The starting design was a 63-residue helical minibinder, set against a gene transfer agent family protein from Hyphomicrobiales.

Target sequence: MINPHKGEVAFTADERRYVLHYSIDAICALEESAGKGFPALVQEMADPDKMSVSLLRKVLWAGLREHHPDLTLKDAGELILGAGGMVGLFPHIERAIAAAFPAATESGDARPQ

Starting binder sequence: SEIEEMMEDYQERIEELEEAYREAIEKAAENGGSEEDMALIYYLSFAIEILKWLEGILYPAAN

Structure prediction before any mutation:
Amino acid sequence: MINPHKGEVAFTADERRYVLHYSIDAICALEESAGKGFPALVQEMADPDKMSVSLLRKVLWAGLREHHPDLTLKDAGELILGAGGMVGLFPHIERAIAAAFPAATESGDARPQ
Amino acid sequence: SEIEEMMEDYQERIEELEEAYREAIEKAAENGGSEEDMALIYYLSFAIEILKWLEGILYPAAN
């Protein structure tokens, strides 16, 4: 079952349903897999010279770990192809990160309106 | 001053990506939205959003 109130985002690829969730545990797993802190990884993803399929599949794998524990990095790479390339995944990953870390919410802005 | 320079570097990166995004949108409109053009647009939207998000975490007092 998908609960979008917990920051879970579902998408379909190759007629299979996948659930992304960037929990704290998912972020830690990503950092361990990449050997870098999450802020550095975000900067690489936003740099067209550094963004790669290798990086994207680690990000995808980490977000899928909770609901798809048997999915490997190789499976994540094949999933990128099944989603129509990297472009098919960007909106889903973006929504999942925003749902897990709503840093731009009104609660983070103390200025009177 | 060093903090001010770092913030200006982030702003410049975001502005460069936003300009590239606008150019990609314009090009896609001219050529009917090729697969390559749409892929670039989706990537740039993603890159702009996550970089703005990271900036907000790293420099919250700077707004």
């Amino acid at each position: 079952m998908i609960n979008p109130h917990k920051g879970e985002v579902a998408f379909t690829a190759d007629e299979r349903r996948y659930v992304l969730h960037y929990s704290i545990d998912a972020i830690c797993a990503l950092e361990e897999s990449a050997g870098k802190g999450f802020p550095a990884l975000v900067q690489e993803m936003a740099d067209p010279d550094k963004m790669s399929v290798s990086l994207l599949r680690k990000v995808l794998w980490a977000g899928l770990r909770e609901h798809h524990p048997d999915l490997t990095l190789k499976d994540a790479g094949e999933l990128i192809l099944g989603a129509g390339g990297m472009v098919g995944l960007f909106p889903h990953i973006e929504r999942a990160i925003a749902a897990a870390f709503p840093a731009a919410t009104e609660s983070g802005d103390a200025r009177p309106q | 001053s060093e903090i001010e320079e770092m913030m200006e570097d982030y702003q410049e990166r975001i502005e460069e990506l936003e300009e590239a995004y606008r150019e990609a949108i314009e090009k896609a409109a001219e050529n009917g939205g090729s697969e390559e053009d749409m892929a670039l647009i989706y990537y740039l939207s993603f890159a702009i959003e996550i970089l703005k998000w990271l900036e907000g975490i790293l420099y919250p007092a700077a707004n």

The binder's second helix lay along a largely nonpolar surface. Its A39 and Y42 rested on target V87, while its Y43 hydrogen-bonded to the backbone of target M45 and sat against P48, M51 and F90. Binder F46 met target M45, F90, I93 and E94, and binder E49 also lay beside E94. Binder A47, I50, L51 and L54 together covered target P39, V42, M45 and A46, and binder W53 reached target F38 and F101. From the first helix, Y10 hydrogen-bonded to target Q43.

All structures and effects described here are a model's predictions, plausible but never measured.

## Mutant 1: E49L

Each mutant was built on the best design so far, called the parent. E49L put leucine in place of a binder glutamate that touched target E94, another negatively charged residue. The mutant was predicted to bind worse and was set aside. It had no reliable placement on the target, so the contacts could not explain why removing an apparent repulsion hurt.

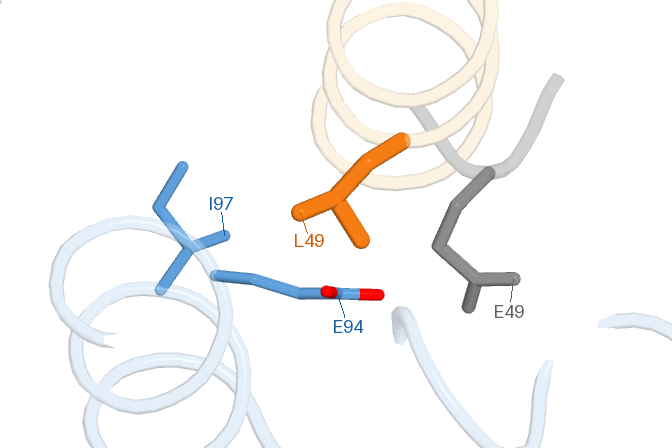
E49L, with the old side chain in gray, the new one in orange, and target E94 and I97 in blue. Here and below, any dashes link polar atoms that lie close in one sampled model; some don't hold up in repeat predictions, and the text doesn't count them.

## Mutant 2: P60N

Binder P60, at the end of the second helix, had no lasting contact with the target and was changed to asparagine. This edit was predicted to improve binding and was carried forward. N60 made no stable contact either, but binder Y43 gained a hydrogen bond to the backbone of target A46, binder F46 reached target M51, and binder L51 met target V42. Proline lacks the amide hydrogen that a helix uses, so replacing it may have let the helix settle better.

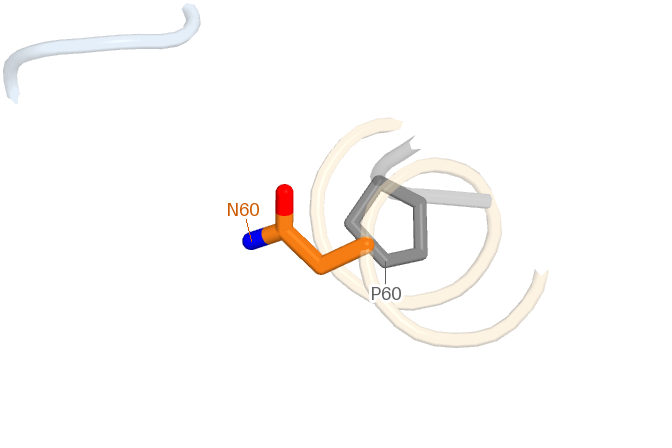
P60N, with the two binders superimposed and no target residue near enough to draw.

## Mutant 3: Y43Q/I57M

Binder Y43, here changed to glutamine, had hydrogen-bonded to the target backbone at M45, A46 and D47 and lain against P48, M51 and F90. Binder I57, changed to methionine, had touched target F38. The pair was predicted to impair binding severely and was dropped. No dependable complex emerged. Glutamine can form hydrogen bonds but lacks tyrosine's reach and broad ring, a plausible cause, although the two edits were not separated.

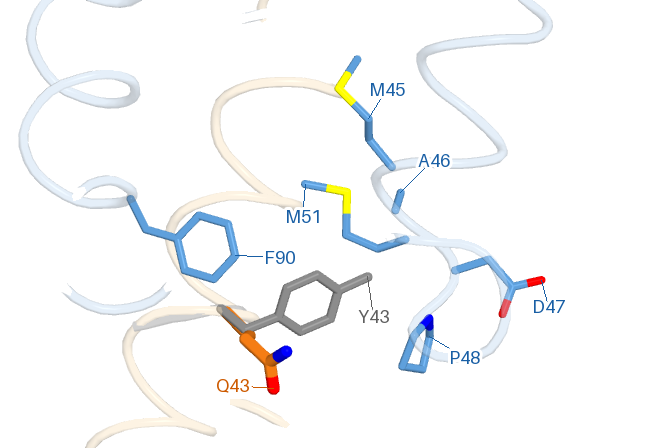
Y43Q, overlaid on the parent's pose, with target M45, A46, D47, P48, M51 and F90.

## Mutant 4: F46K

Lysine replaced binder F46, whose ring sat among target M45, M51, F90 and I93. This mutant was predicted to bind far worse, and the parent stayed. The model could not dock it with confidence, probably because a charged amine pays heavily for leaving water to enter a hydrophobic patch.

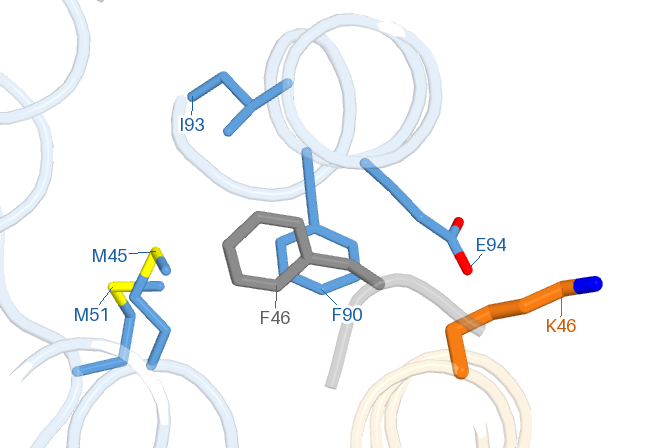
F46K among target M45, M51, F90, I93 and E94.

## Mutant 5: Y42R

Binder Y42, which leaned on target V87, became arginine. The edit was predicted to impair binding greatly and was discarded. The binder's position became uncertain. Valine offers nothing to pair with a charge, so arginine may have been a poor match for this nonpolar spot.

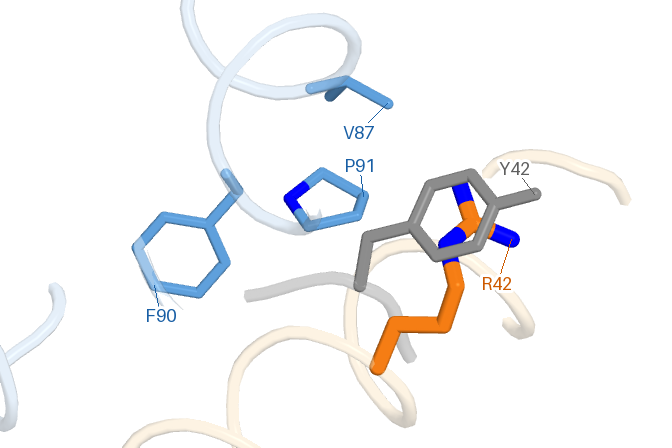
Y42R near target V87, F90 and P91.

## Mutant 6: E49L

E49L was next made in the parent carrying P60N, where binder E49 touched target I97 as well as the like-charged E94. Here the mutant was predicted to bind far worse, so the glutamate remained. Again there was no trustworthy bound structure to explain the result. Two nearby acids were evidently not reason enough to turn one into leucine.

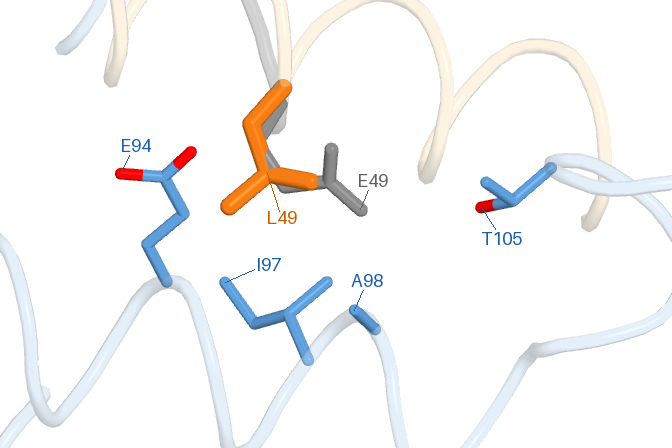
E49L, overlaid on the parent's pose, with target E94, I97, A98 and T105.

## Mutant 7: R13F

In the binder's first helix, R13 hydrogen-bonded to the backbone of target A46. With phenylalanine in its place, the design was predicted to bind much worse and was not kept. It found no convincing seat on the target. A phenyl ring cannot donate a hydrogen bond to a backbone carbonyl, and its rigid bulk may also have fitted poorly where a flexible side chain had been.

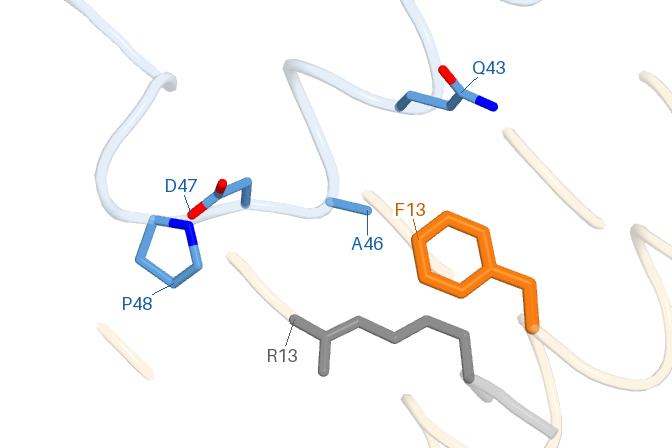
R13F near target Q43, A46, D47 and P48.

## Mutant 8: I50L

Binder I50, in contact with target V42 and M45, was exchanged for its isomer leucine. The mutant was predicted to bind about as well as the parent, which was retained. L50 kept both partners and added target I97, while binder F46 lost touch with target M45. The gain and loss may have offset each other, and the position appeared to accept either branching pattern.

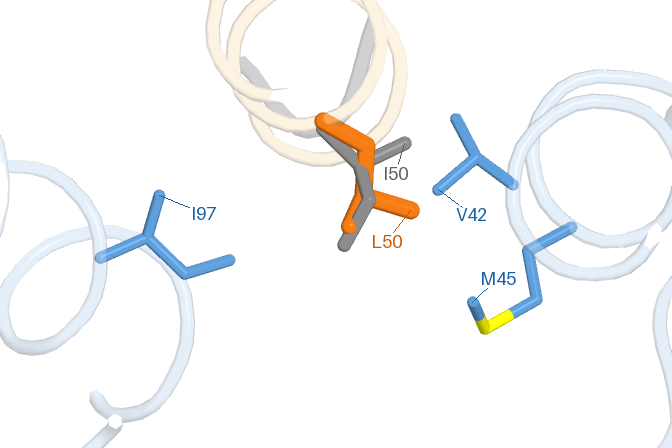
I50L with target V42, M45 and I97.

## Mutant 9: Y43F

Y43F removed only the hydroxyl from the binder tyrosine that bonded to the backbone of target M45, A46 and D47 and rested against P48, M51 and F90. The edit was predicted to impair binding sharply, and tyrosine stayed. No well-defined complex formed in the model, even though the ring was preserved. This suggested that the hydroxyl's hydrogen bonds, which are directional in a way that hydrophobic packing is not, helped fix the binder in place.

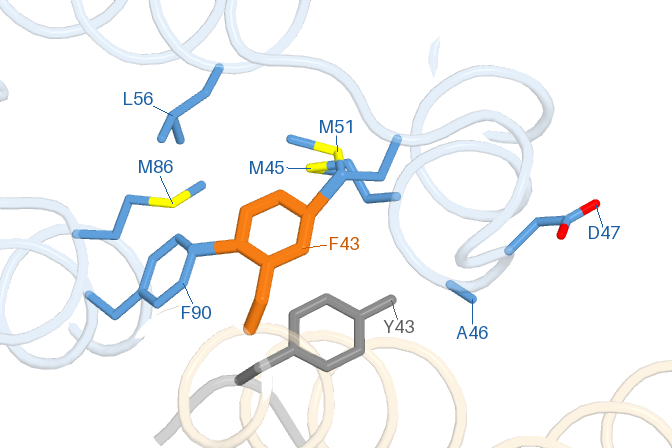
Y43F with target M45, A46, D47, M51 and F90 among its neighbors.

## Mutant 10: W53I

Isoleucine replaced binder W53, whose large ring system touched target Y22, I27, F38, I97 and F101. The mutant was predicted to bind far better and became the parent. I53 sat against target I97, A98 and F101. Binder F46 gained target E94 but left M51, and binder I50 gained target A46. Hydrogen bonds from binder Y43 to the target A46 backbone and from binder S45 to target E94 disappeared. A compact aliphatic side chain probably let the helix seat more comfortably, with fit mattering more than the spread of contacts.

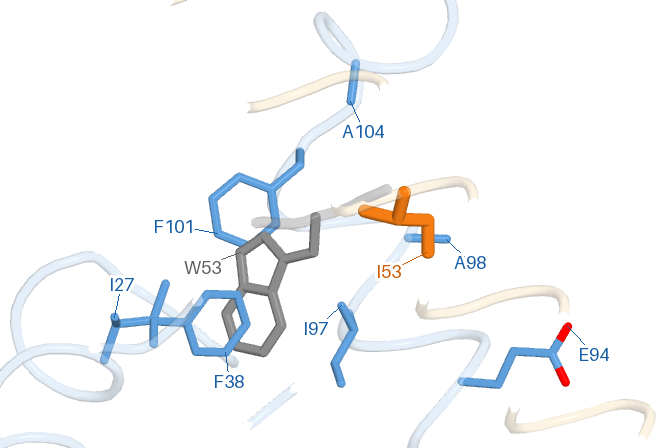
W53I with target I27, F38, I97, A98 and F101 among the surrounding residues.

## Mutant 11: I53Y

Binder I53, now nestled against target I97, A98 and F101, was changed to tyrosine. This was predicted to impair binding strongly, so isoleucine was kept. Y53 held on to target A98 alone, and binder I50 lost target A46. Taken with the tryptophan result, this suggested that large aromatic side chains suited the site poorly.

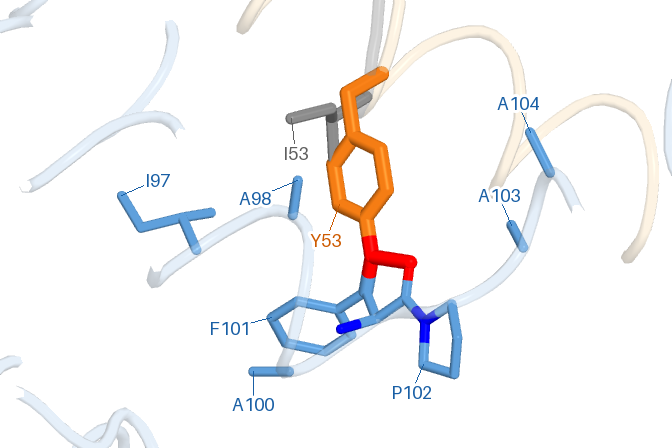
I53Y beside target I97, A98 and the stretch from A100 to A104.

## Mutant 12: Y42A/E55Y

Binder Y42, on target V87, was shortened to alanine, and binder E55, which had no consistent target partner, became tyrosine. Together the edits were predicted to improve binding, and both were carried forward. A42 only grazed target V87 and F90, while Y55 lay against target R111. Binder Q11 gained a hydrogen bond to that arginine, and binder I57 and Y59 reached target A104 and S107, respectively. Aromatic rings pair well with arginine, so engaging this target loop may have helped, but neither edit could be credited alone.

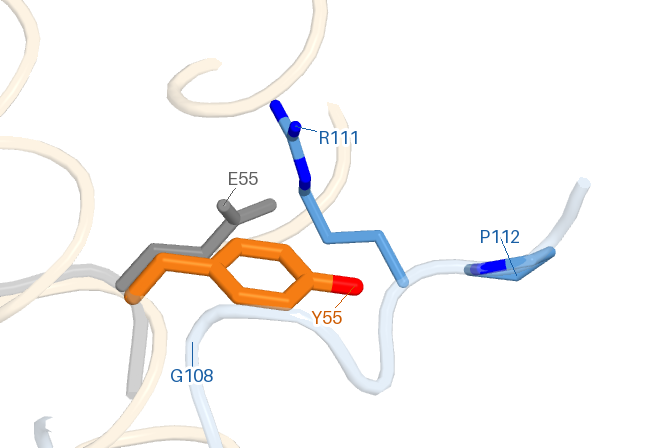
E55Y with target G108, R111 and P112.

## Mutant 13: L51Q/I53L

Glutamine replaced binder L51, which touched target A46, and leucine replaced binder I53, which touched target I97, A98 and F101. The double mutant was predicted to bind worse and was set aside. Both positions kept their partners, and L53 even added target A104, so the contacts did not explain the decline. A polar amide against alanine or a subtly different shape at binder position 53 could each have contributed.

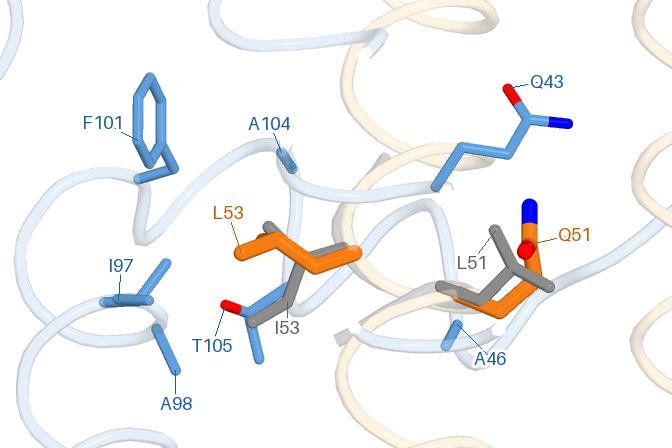
L51Q/I53L with target Q43, A46, I97, A98, F101, A104 and T105.

## Mutant 14: I14V

I14, in the binder's first helix, touched target R111 and was trimmed by one carbon to valine. The edit was predicted to impair binding, and the parent stood. V14 no longer held a target contact, and R111 lost both its hydrogen bond with binder Q11 and its packing with binder Y55. It also ceased to lie near the like-charged binder K52. Isoleucine may have acted as a shelf that held the arginine within reach of its other partners.

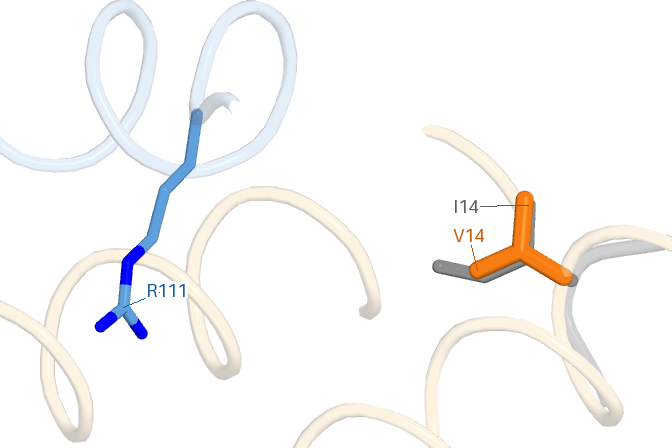
I14V beside target R111.

## Mutant 15: A42W

Binder A42, in light contact with target V87 and F90, was enlarged to tryptophan. The resulting design was predicted to bind worse, so alanine remained. W42 rested on target V87, but distant contacts vanished: those of binder Q11, I57 and Y59 with target R111, A104 and S107, respectively. Bulk at one end of the helix may have tilted the other end away. These same contacts had appeared when Y42A/E55Y removed a ring from this position.

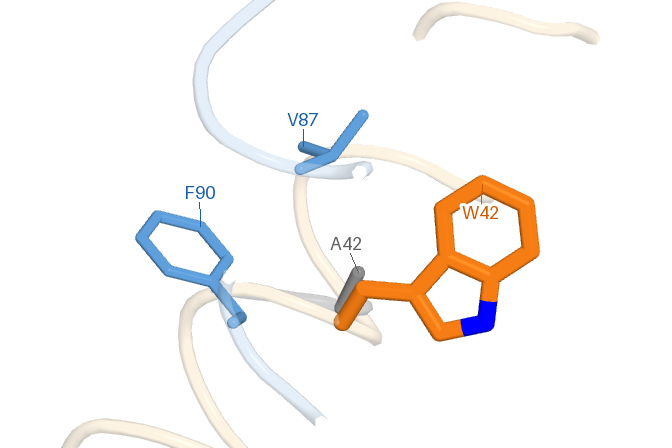
A42W with target V87 and F90.

## Mutant 16: F46K/L54W

Binder F46, against target M45, F90, I93 and E94, became lysine, while binder L54, against target P39 and V42, became tryptophan. The combination was predicted to bind far worse, and neither edit was kept. The model gave no credible bound arrangement. F46K had been very damaging alone in an earlier parent and could account for this, leaving the effect of L54W unknown.

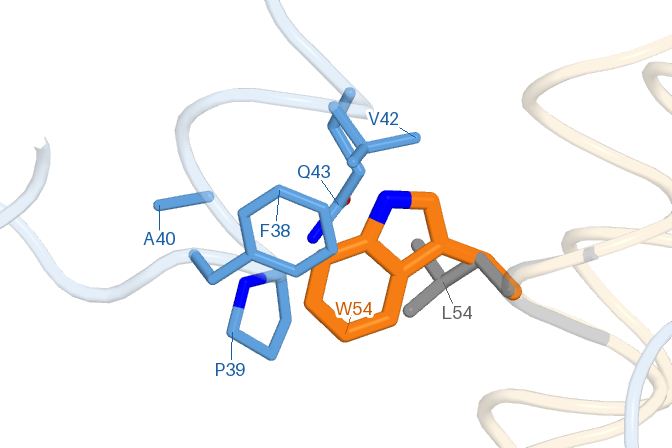
L54W, overlaid on the parent's pose, with target F38, P39, A40, V42 and Q43.

## Mutant 17: Y10I

Binder Y10, which both touched and hydrogen-bonded to target Q43, was changed to isoleucine. The edit was predicted to improve binding and was kept. I10 merely brushed target Q43, while binder Y43 gained packing against target A46. Binder K52 no longer held its charge close to target R111, and binder Y59 lost target S107. The smaller side chain may have allowed a favorable shift across the interface, though its own contacts did not explain the gain.

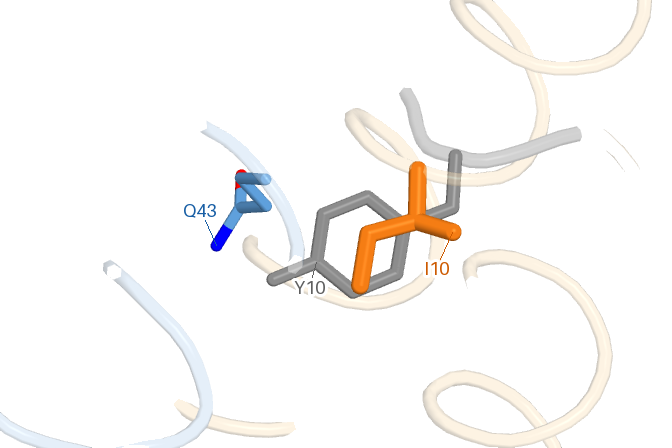
Y10I beside target Q43.

## What the target wanted

The best design overall carried Y10I/Y42A/W53I/E55Y/P60N. It was predicted to bind far better than the starting design, and its interface was modelled with confidence.

Final binder sequence: SEIEEMMEDIQERIEELEEAYREAIEKAAENGGSEEDMALIAYLSFAIEILKILYGILYNAAN

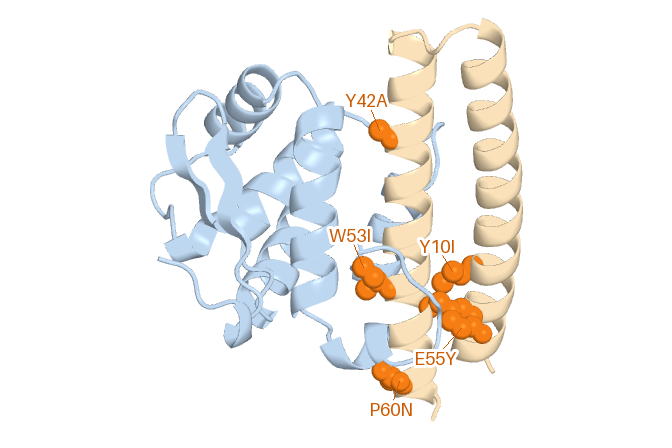
The whole final complex, with the target in pale blue, the binder in pale orange, and side chains that differ from the start as orange spheres.

The predictions favored a helix with a hydrophobic face and two aromatic anchors. Binder position 43 called for tyrosine, with its ring against target P48, M51 and F90 and its hydroxyl available to the target backbone from M45 to D47. Binder position 46 suited phenylalanine, set among target M45, F90 and I93.

Farther along the binder, they favored aliphatic side chains: isoleucine or leucine at 50, and especially isoleucine at 53, against target I97, A98 and F101. Binder A47, L51, L54 and I57 completed this face, though none was varied alone. At the edges, the preferred binder had alanine at 42 together with tyrosine at 55, isoleucine at 10 and 14, and asparagine at 60. In the final complex, binder N60 hydrogen-bonded to the backbone of target A103, and the backbone of binder K52 bonded to target R111.

In the binder, the predictions argued against positive charge at 42 or 46, tryptophan at 42, large aromatics at 53, losing the hydroxyl of Y43 and shortening I14. They also disfavored the hydrophobic replacements tried at R13 and E49, even though E49 sat beside a like charge on the target.